Scientist: The target is an antitoxin VbhA domain-containing protein, with this sequence: MNVHSRRPDRSPEAIEKRRKAVEQARAANIRQGYVHDPVLEAANARYVAGDITTEEFREEMLARFKRA

The starting antibody Fv is: VH: EVQLVESGGGLVQPGGSLRLSCAASGFTFSSYSMNWVRQAPGKGLEWVGEILSKVNGGTTHYAESVKGRFTISRDDSKNSLYLQMNSLKTEDTAVYYCARNNLKFSSSSDSDYPMNPWGQGTTVTVSS VL: DIVMTQTPLSLSVTPGQPASISCKSSQSLQLYFRTNYLNWVLQKPGQSPQRLIYEASNRFSGVPDRFSGSGSGTDFTLKISRVEAEDVGVYYCMQLFSPPTFGQGTKLEIK

Predicted complex (target, then binder):
């Protein structure tokens, strides 16, 4: 397997697509009681920039919103 | 028991105004974002607008078809949601429902509460 | 705005047989890459809408297990494994991004 091929696309087009998706989901989450969370918003920014993969983002969100 | 009860519907002429109310009970009303959804005779469901909980900013958002004419408000002390409808058109004829959103991002125990999130509806008829 | 397209718009089913309803969105409804912001609701004749499925595949409490939801991204399906007379009504998918929008509805009838 080629682990390096898993890094997210960092083109301006891919970044903008992820940014729009994060904005839309934030609006949906706010309807469900989300209040600004600095840890989640930092993860959002890293996801948008392509600094973390889809799986890493998912894992961080699940860990943040599950019981210990 | 969770309940949402709409009222204030009636017959009104085009250009008129009407104020709908939604009385909530059986849950912590102030914690939830609330919606208005309508259904014209023989048609499907159409989202009209929302108002967020105060903790989430208390902001309102509207469908394009009603922007500038309808105003959503809430009174958390009375567990009540309102829809002020101005400049009514015949196409506004519908049953109007209030509906509660799910609560997923809260420390409240209400998040898993099994309930119907919709009221019974109130009928608005706009006819010349 | 996100357009939600349901097929079929009408479905006639023999009691005890399965039913399947498709819902397609004009853009992805998946954000946390496990969460699909898609609900299903049922409106029985003469009643207000009631919730069935949240996040594409999770049944609300009290919903019979013959209802199941699946799909991700833009393509979603509601299945009823064995249709009963009480299942008659109009089924809507609803997306939860901004602004929320519904599919056109699928009318389920018993033949």
């Amino acid at each position: 397997m080629n682990v390096h091929s898993r890094r997210p696309d960092r083109s301006p087009e891919a970044i903008e697509k992820r940014r729009k998706a994060v904005e839309q989901a934030r609006a949906a989450n706010i309807r469900q009681g989300y209040v600004h969370d600095p840890v989640l918003e930092a993860a959002n920014a890293r996801y948008v920039a392509g600094d973390i993969t889809t799986e890493e983002f998912r894992e961080e969100m699940l860990a943040r919103f599950k019981r210990a | 028991e969770v309940q949402l009860v709409e009222s204030g519907g009636g017959l009104v002429q085009p250009g008129g105004s009407l104020r709908l109310s939604c009385a909530a009970s059986g849950f912590t009303f102030s914690s939830y974002s609330m919606n208005w959804v309508r259904q014209a005779p023989g048609k499907g469901l159409e989202w009209v607008g929302e108002i967020l909980s105060k903790v989430n900013g208390g902001t309102t958002h509207y469908a394009e078809s009603v922007k500038g004419r309808f105003t959503i408000s809430r009174d958390d002390s009375k567990n009540s949601l309102y829809l002020q409808m101005n400049s009514l058109k015949t196409e506004d004829t519908a049953v109007y429902y209030c509906a509660r959103n799910n609560l997923k991002f809260s420390s409240s125990s209400d998040s898993d509460y099994p309930m119907n999130p919709w009221g019974q509806g109130t009928t608005v008829t706009v006819s010349s | 705005d996100i357009v939600m397209t349901q097929t079929p718009l009408s479905l006639s089913v023999t009691p005890g047989q399965p039913a399947s309803i498709s819902c397609k969105s004009s853009q992805s409804l998946q954000l946390y890459f496990r969460t699909n912001y898609l609900n299903w609701v049922l409106q029985k004749p003469g009643q207000s809408p009631q919730r069935l499925i949240y996040e594409a595949s999770n049944r609300f409490s009290g919903v019979p297990d013959r209802f199941s939801g699946s799909g991700s991204g833009t393509d979603f399906t509601l299945k009823i494994s064995r249709v009963e007379a009480e299942d008659v009504g109009v089924y809507y998918c609803m997306q939860l991004f901004s602004p929320p929008t519904f599919g056109q509805g699928t009318k389920l009838e018993i033949k």

All structures and outcomes here are model predictions, untested by experiment.

With each chain numbered sequentially, what happens when VH L103D is paired with VL R34Q?

Colleague: The result is a poorer predicted binder. Neither it nor the starting design settles into a reliable pose on the target, so contacts cannot explain the effect of these CDR-H3 and CDR-L1 changes. The start remains the working design.

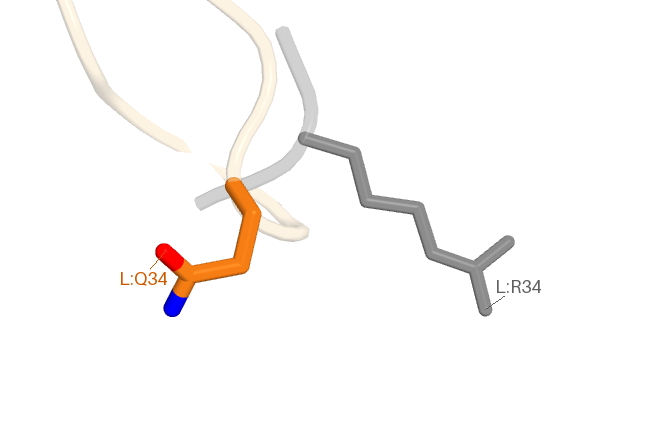
VL R34Q, with the old binder overlaid on the new pose, the old side chain gray and the new one orange; target residues, blue in close-ups, are too distant to appear. Each close-up shows one of several predicted models, with close polar atoms joined by dashes; only those that persist from model to model count as bonds in the text.

Scientist: How about VH N101I with VL F97Y?

Colleague: That pair is predicted to be neutral and is not kept. CDR-H3 trades an amide for a hydrophobic branch and CDR-L3 gains a hydroxyl, but the antibody's placement stays uncertain.

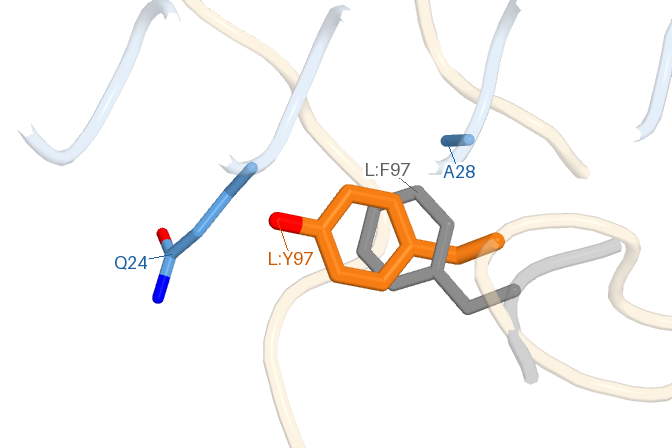
VL F97Y near target Gln24 and Ala28, with the old binder overlaid on the new pose.

Scientist: And VH N56F with VH N102Q?

Colleague: The modelled interaction gets weaker. Both asparagines, in CDR-H2 and CDR-H3, give way to larger residues, but there is still no dependable pose to interpret. The working design stands.

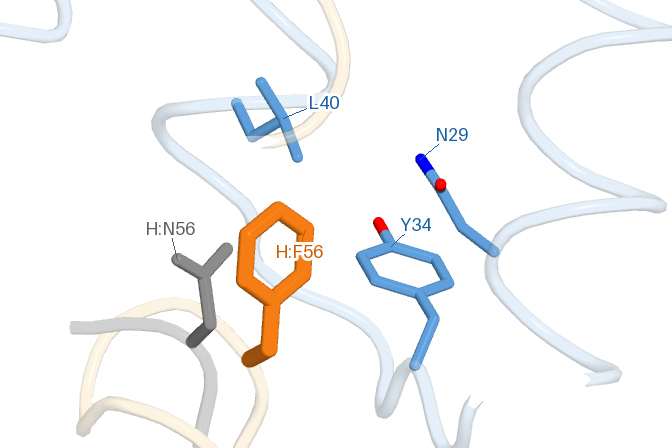
VH N56F near target Asn29, Tyr34 and Leu40, with the old binder superimposed on the new pose.

Scientist: What do VL L31D and VL R34N do?

Colleague: They give a far better predicted binder, which becomes the working design. A defined pose now appears, with both CDR-L1 residues against target helices: VL Asp31 rests on Ala25, while VL Asn34 lies against Arg58 and hydrogen-bonds to it. Making this loop less positive may suit a surface bearing arginine, though the trial cannot divide the credit between the changes.

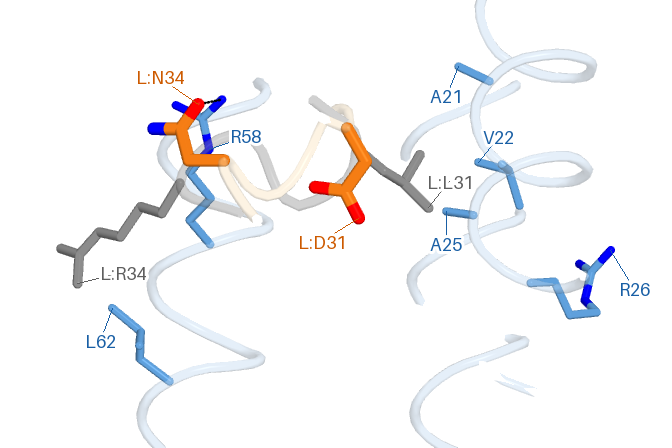
VL L31D and R34N with target Ala21, Val22, Ala25, Arg26, Arg58 and Leu62.

Scientist: From there, what about VH F105L and VH S108E?

Colleague: The modelled interaction gets much weaker, so neither stays. In CDR-H3, Phe105 lies across target Asn29, Gly33 and Tyr34, where a helix runs into a loop, and Ser108 only grazes target Arg67. Neither replacement holds a stable contact. Target Arg31 also loses contacts with VH Ser33, Leu52 and Asn101, while VL Leu96 and Asn39 pick up target Arg31 and Gln32, respectively. Losing the flat ring plausibly unsettles the VH side of the interface.

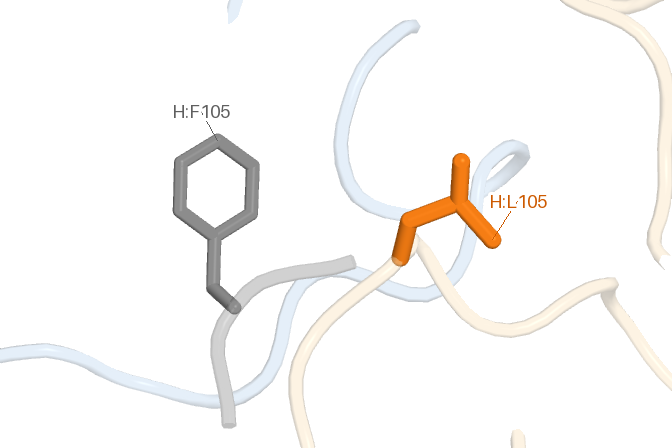
VH F105L, with the old binder overlaid on the new pose and no target residue near enough to draw.

Scientist: Suppose VL Y32L comes with VL N34E.

Colleague: That is predicted to be deleterious and is dropped. VL Tyr32 nestles among target Ala21, Val22, Ala25, Tyr47 and Phe57 and hydrogen-bonds to Asn44. Leucine keeps much of this packing but misses Tyr47 and Asn44, and VL Tyr37 stops packing against target Asn29. VL Glu34 gains a salt bridge to target Arg58, which apparently cannot make up for tyrosine's reach and hydroxyl.

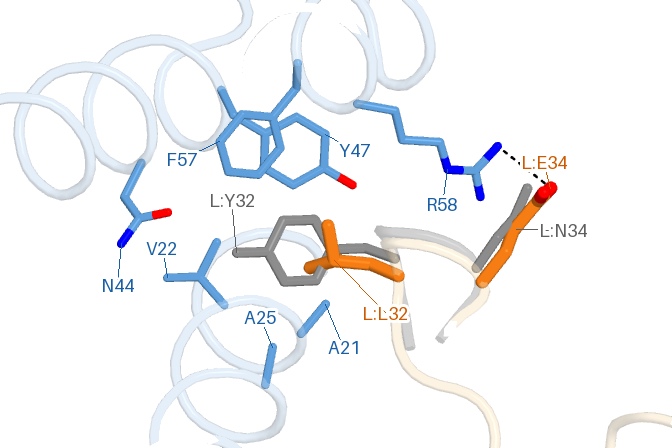
VL Y32L and N34E with target Ala21, Val22, Ala25, Asn44, Tyr47, Phe57 and Arg58.

Scientist: How does VH N56Y with VL P99E fare?

Colleague: It is a much poorer predicted binder and is set aside. The changed residues' own contacts do not explain why. Like the asparagine, VH Tyr56 meets target Ile30 and bonds to the Tyr34 backbone, and VL position 99, in CDR-L3, still just brushes target Arg31. The damage may be indirect, since VH Phe105 slips off target Asn29 and Gly33 as VH Lys104 moves against Asn29.

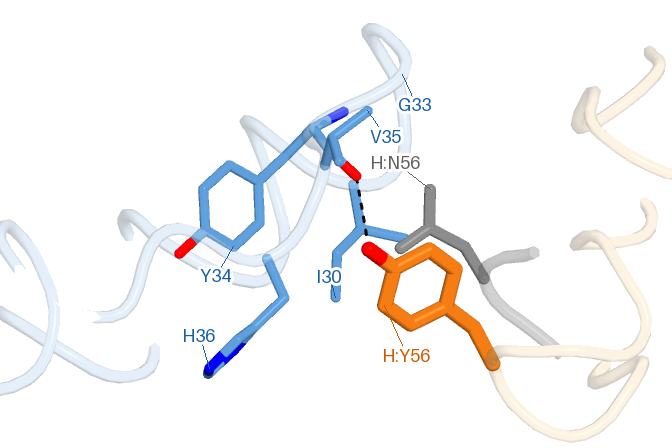
VH N56Y with target Ile30, Gly33, Tyr34, Val35 and His36.

Scientist: What follows from VL Y37T and VL S98A?

Colleague: The modelled interaction becomes far weaker, leaving the working design as it is. Tyr37 of CDR-L1 covers target Ala28 and Asn29 and hydrogen-bonds to the latter. Threonine, probably too short to do the same, only skims target Gln32. VL Asp31 also loses target Ala25, and VH Phe105 loses Gly33. VL position 98 hardly meets target Arg31 with either side chain.

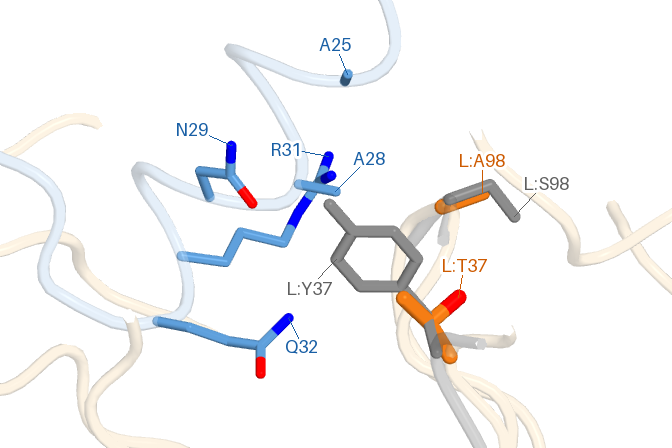
VL Y37T and S98A with target Ala25, Ala28, Asn29, Arg31 and Gln32.

Scientist: And VH N56W together with VL Y37I?

Colleague: They are predicted to be strongly deleterious and are discarded. The pose itself becomes unreliable, so no new contacts can be assigned. Both original residues combine packing with a hydrogen bond, VH Asn56 at target Ile30 and Tyr34, and VL Tyr37 at Ala28 and Asn29. Either replacement could be responsible.

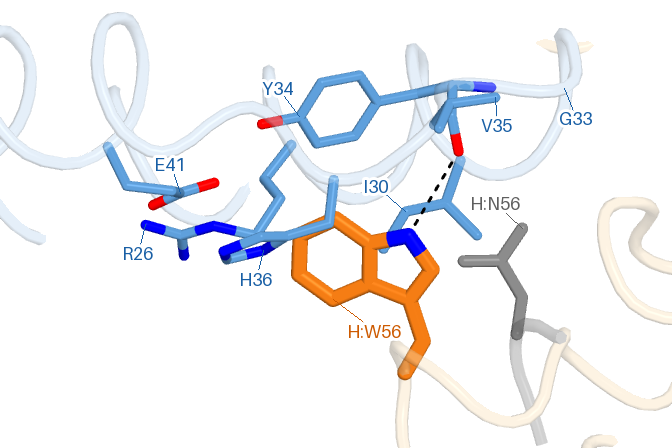
VH N56W with target residues including Ile30, Gly33, Tyr34 and Val35.

Scientist: What about VL Y37L with VL P99W?

Colleague: This is a far poorer predicted binder, so it goes no further. VL Leu37 makes only glancing contact with target Ala28 and Gln32 and lacks the bond to Asn29, suggesting that hydrophobicity alone cannot replace tyrosine. VL Trp99, despite its size, scarcely reaches target Arg31. VH Leu52 also comes off that arginine, and VL Asp31 off target Ala25.

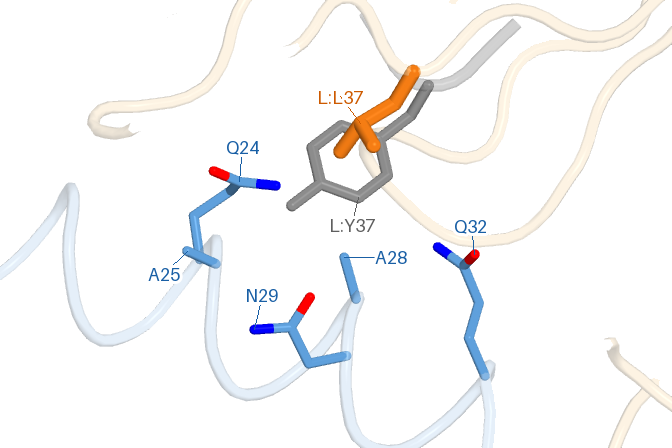
VL Y37L with target Gln24, Ala25, Ala28, Asn29 and Gln32.

Scientist: How do VH E50D and VL N34D compare with the working design?

Colleague: The modelled interaction is about as strong, and they are not adopted. Glu50 in CDR-H2 forms a salt bridge with target Arg31 that the shorter aspartate loses, whereas VL Asp34 gains one with target Arg58. The backbones of VL Phe97 and Ser98 now bond to Arg31, but VH Ser33 loses its packing there and VL Tyr32 its backbone bond to Arg58. Gains and losses may simply cancel.

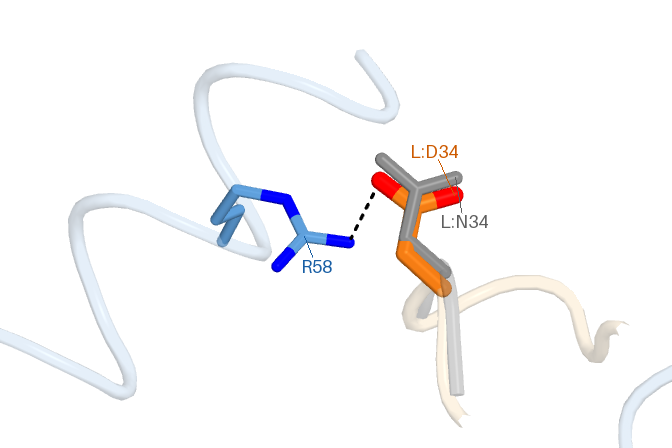
VL N34D beside target Arg58.

Scientist: What is the effect of VL Y37R plus VL S98N?

Colleague: The pair is predicted to be highly deleterious and is left out. No trustworthy pose remains. VL Ser98 has little contact to lose, so the likelier cause is swapping the ring over target Ala28 and Asn29 for a flexible, charged chain, though that change is not isolated.

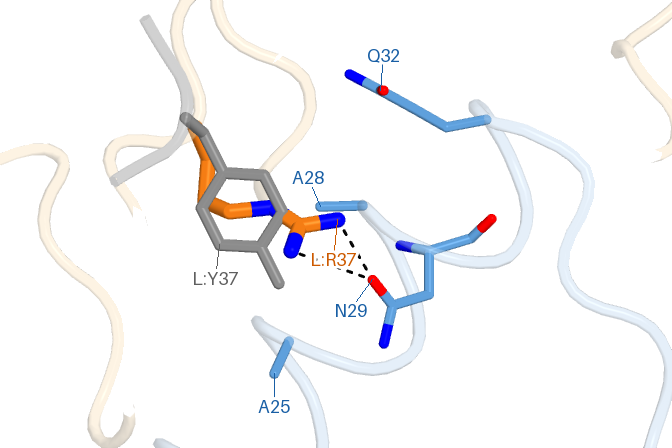
VL Y37R with target Ala25, Ala28, Asn29 and Gln32.

Scientist: And VH V55M with VL F33Y?

Colleague: Predicted binding is essentially unchanged, and the working design stays. In CDR-H2, methionine sits against target Val35 just as valine does. VL Phe33 leans on target Phe57, Arg58 and Met61; tyrosine retains only Phe57 but adds a hydrogen bond to Asn29. Meanwhile VL Asn34 loses its bond to Arg58. It looks like an even trade.

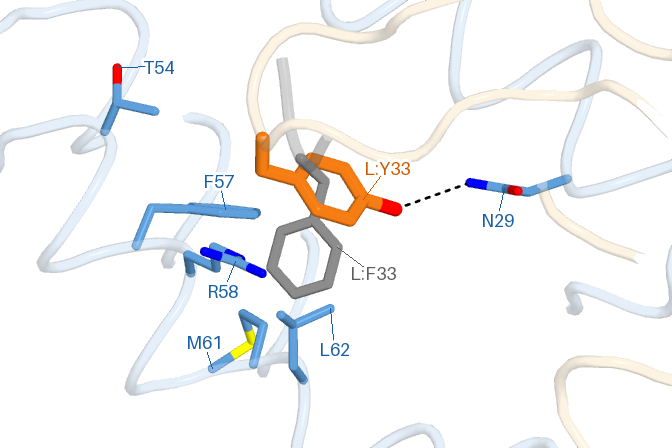
VL F33Y with target residues including Asn29, Phe57, Arg58 and Met61.

Scientist: What happens with VH S108T and VL F33L?

Colleague: The modelled interaction gets stronger, and both enter the working design. VL Leu33 keeps the packing against target Phe57, gives up that against Arg58 and Met61, and bonds to Arg58 through its backbone. VL Tyr32 and Asn34 lose their own hydrogen bonds to that arginine. VH Thr108 has no lasting target contact. Perhaps the smaller leucine lets CDR-L1 sit more comfortably, but the contacts do not clearly explain the gain.

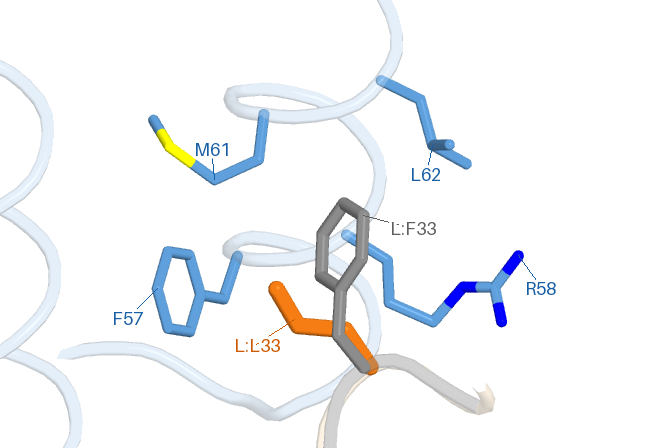
VL F33L with target Phe57, Arg58, Met61 and Leu62.

Scientist: How about VH L52E and VH V55N?

Colleague: They make a much poorer predicted binder and are not retained. These hydrophobic CDR-H2 residues rest on target Arg31 and Val35, respectively. VH Glu52 shifts to target Ile30 without forming a salt bridge to Arg31, and VH Asn55 finds no steady partner. New contacts arise from VH Asn102 to target Gly33, VL Leu96 to Gln32 and VL Pro100 to Arg31, but seemingly cannot replace the nonpolar packing.

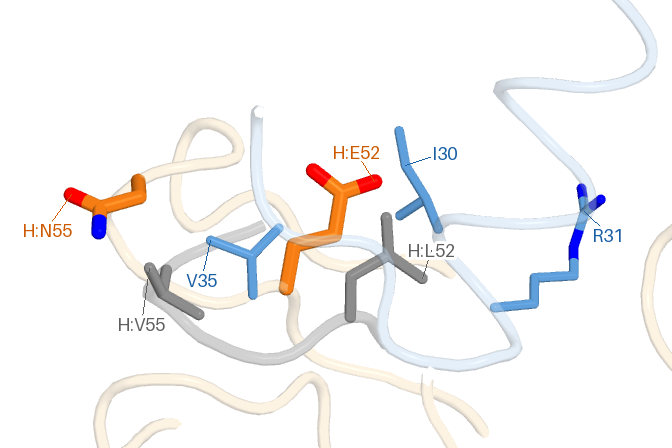
VH L52E and V55N with target Ile30, Arg31 and Val35.

Scientist: What do VL N34R and VL P99L do?

Colleague: Together they are predicted to be beneficial, and both are carried forward. VL Asn34 lies against target Arg58; arginine, the starting residue here, instead reaches target Glu55 for a salt bridge. That attraction may outweigh the like charge of nearby Arg58. VL Leu99 only brushes target Arg31, as proline does, but could affect the shape of CDR-L3, so neither change gets sole credit.

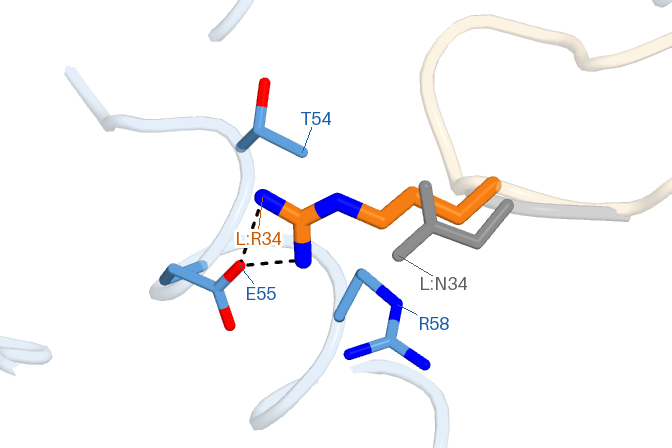
VL N34R with target Thr54, Glu55 and Arg58.

Scientist: And VL D31E with VL F97S?

Colleague: The modelled interaction weakens, so both are dropped. VL Glu31 hardly meets target Ala25, where the shorter aspartate fits closely. VL Ser97 replaces the ring's packing against target Gln24 with a hydrogen bond. Target Asn29 also loses its bond from VH Lys104 and its packing with VL Tyr37, suggesting a looser fit along this helix.

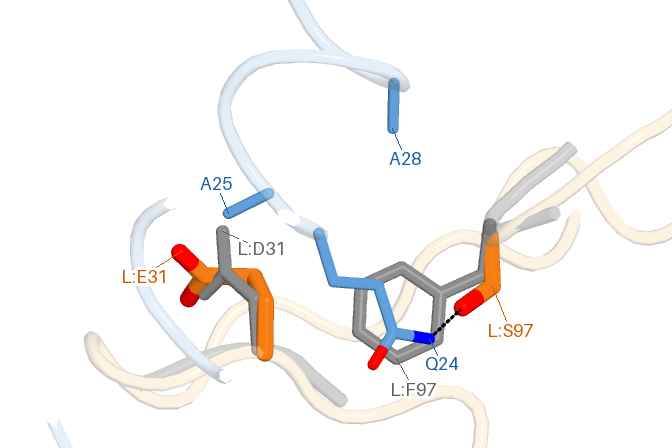
VL F97S and D31E with target Gln24, Ala25 and Ala28.

Scientist: What about VH K104A with VL F97L?

Colleague: That is a poorer predicted binder, and the working design holds. Lys104 in CDR-H3 hydrogen-bonds to target Asn29, lies along Gln32 and pairs backbone to backbone with it. Alanine keeps just a faint touch on Gln32. VL Leu97 still meets target Gln24, so losing the lysine is the more probable cause.

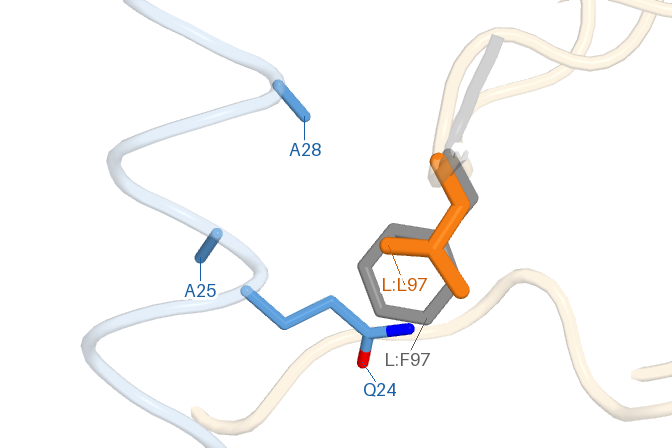
VL F97L with target Gln24, Ala25 and Ala28.

Scientist: Which design comes out best overall?

Colleague: The one carrying VH S108T and VL L31D, F33L and P99L, with VL position 34 back at arginine. It is a far better predicted binder than the start, with a confidently modelled interface. Its sequence is: VH: EVQLVESGGGLVQPGGSLRLSCAASGFTFSSYSMNWVRQAPGKGLEWVGEILSKVNGGTTHYAESVKGRFTISRDDSKNSLYLQMNSLKTEDTAVYYCARNNLKFSSTSDSDYPMNPWGQGTTVTVSS VL: DIVMTQTPLSLSVTPGQPASISCKSSQSLQDYLRTNYLNWVLQKPGQSPQRLIYEASNRFSGVPDRFSGSGSGTDFTLKISRVEAEDVGVYYCMQLFSLPTFGQGTKLEIK

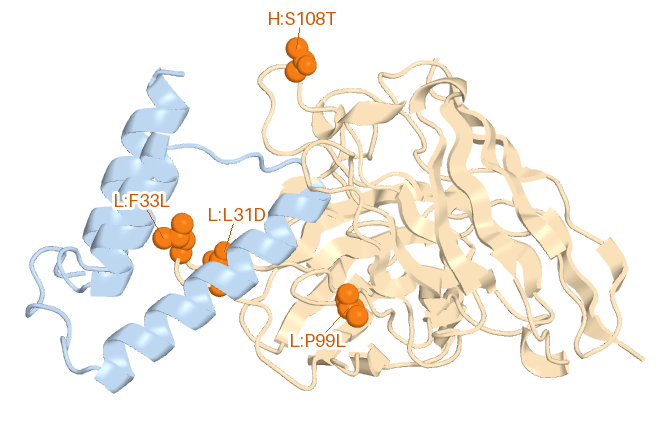
The whole final complex, with the target pale blue, the binder pale orange and side chains that differ from the start as orange spheres.

Scientist: So what does this target want from a binder?

Colleague: The predictions favor a grip along the target helix from Ala21 to Gln32, the loop after it, and the helical patch around Phe57. Because changes come in pairs, preferences at single positions are inferences.

In VL, they favor tyrosines that both pack and hydrogen-bond: Tyr32 in the hydrophobic patch by target Asn44, and Tyr37 over Ala28 and Asn29. They also favor a short aspartate at 31 against target Ala25, leucine at 33 against Phe57, and phenylalanine at 97 against Gln24. Position 34 is more flexible, pairing with target Glu55 as arginine or with Arg58 as asparagine or aspartate.

In VH, Ser33, Glu50, Leu52 and Asn101 surround target Arg31. The models prefer nonpolar residues at 52 and 55, a compact asparagine at 56 by the target Tyr34 backbone, and a long lysine at 104 and a phenylalanine ring at 105 across the helix end.

They argue against replacing VL Tyr32, VL Tyr37 or VH Phe105 with nonaromatic residues, making VH 52 and 55 polar together, putting bulky rings at VH 56, or trimming VH Lys104. An added salt bridge or hydrogen bond is not expected to help reliably when existing packing is lost along with it.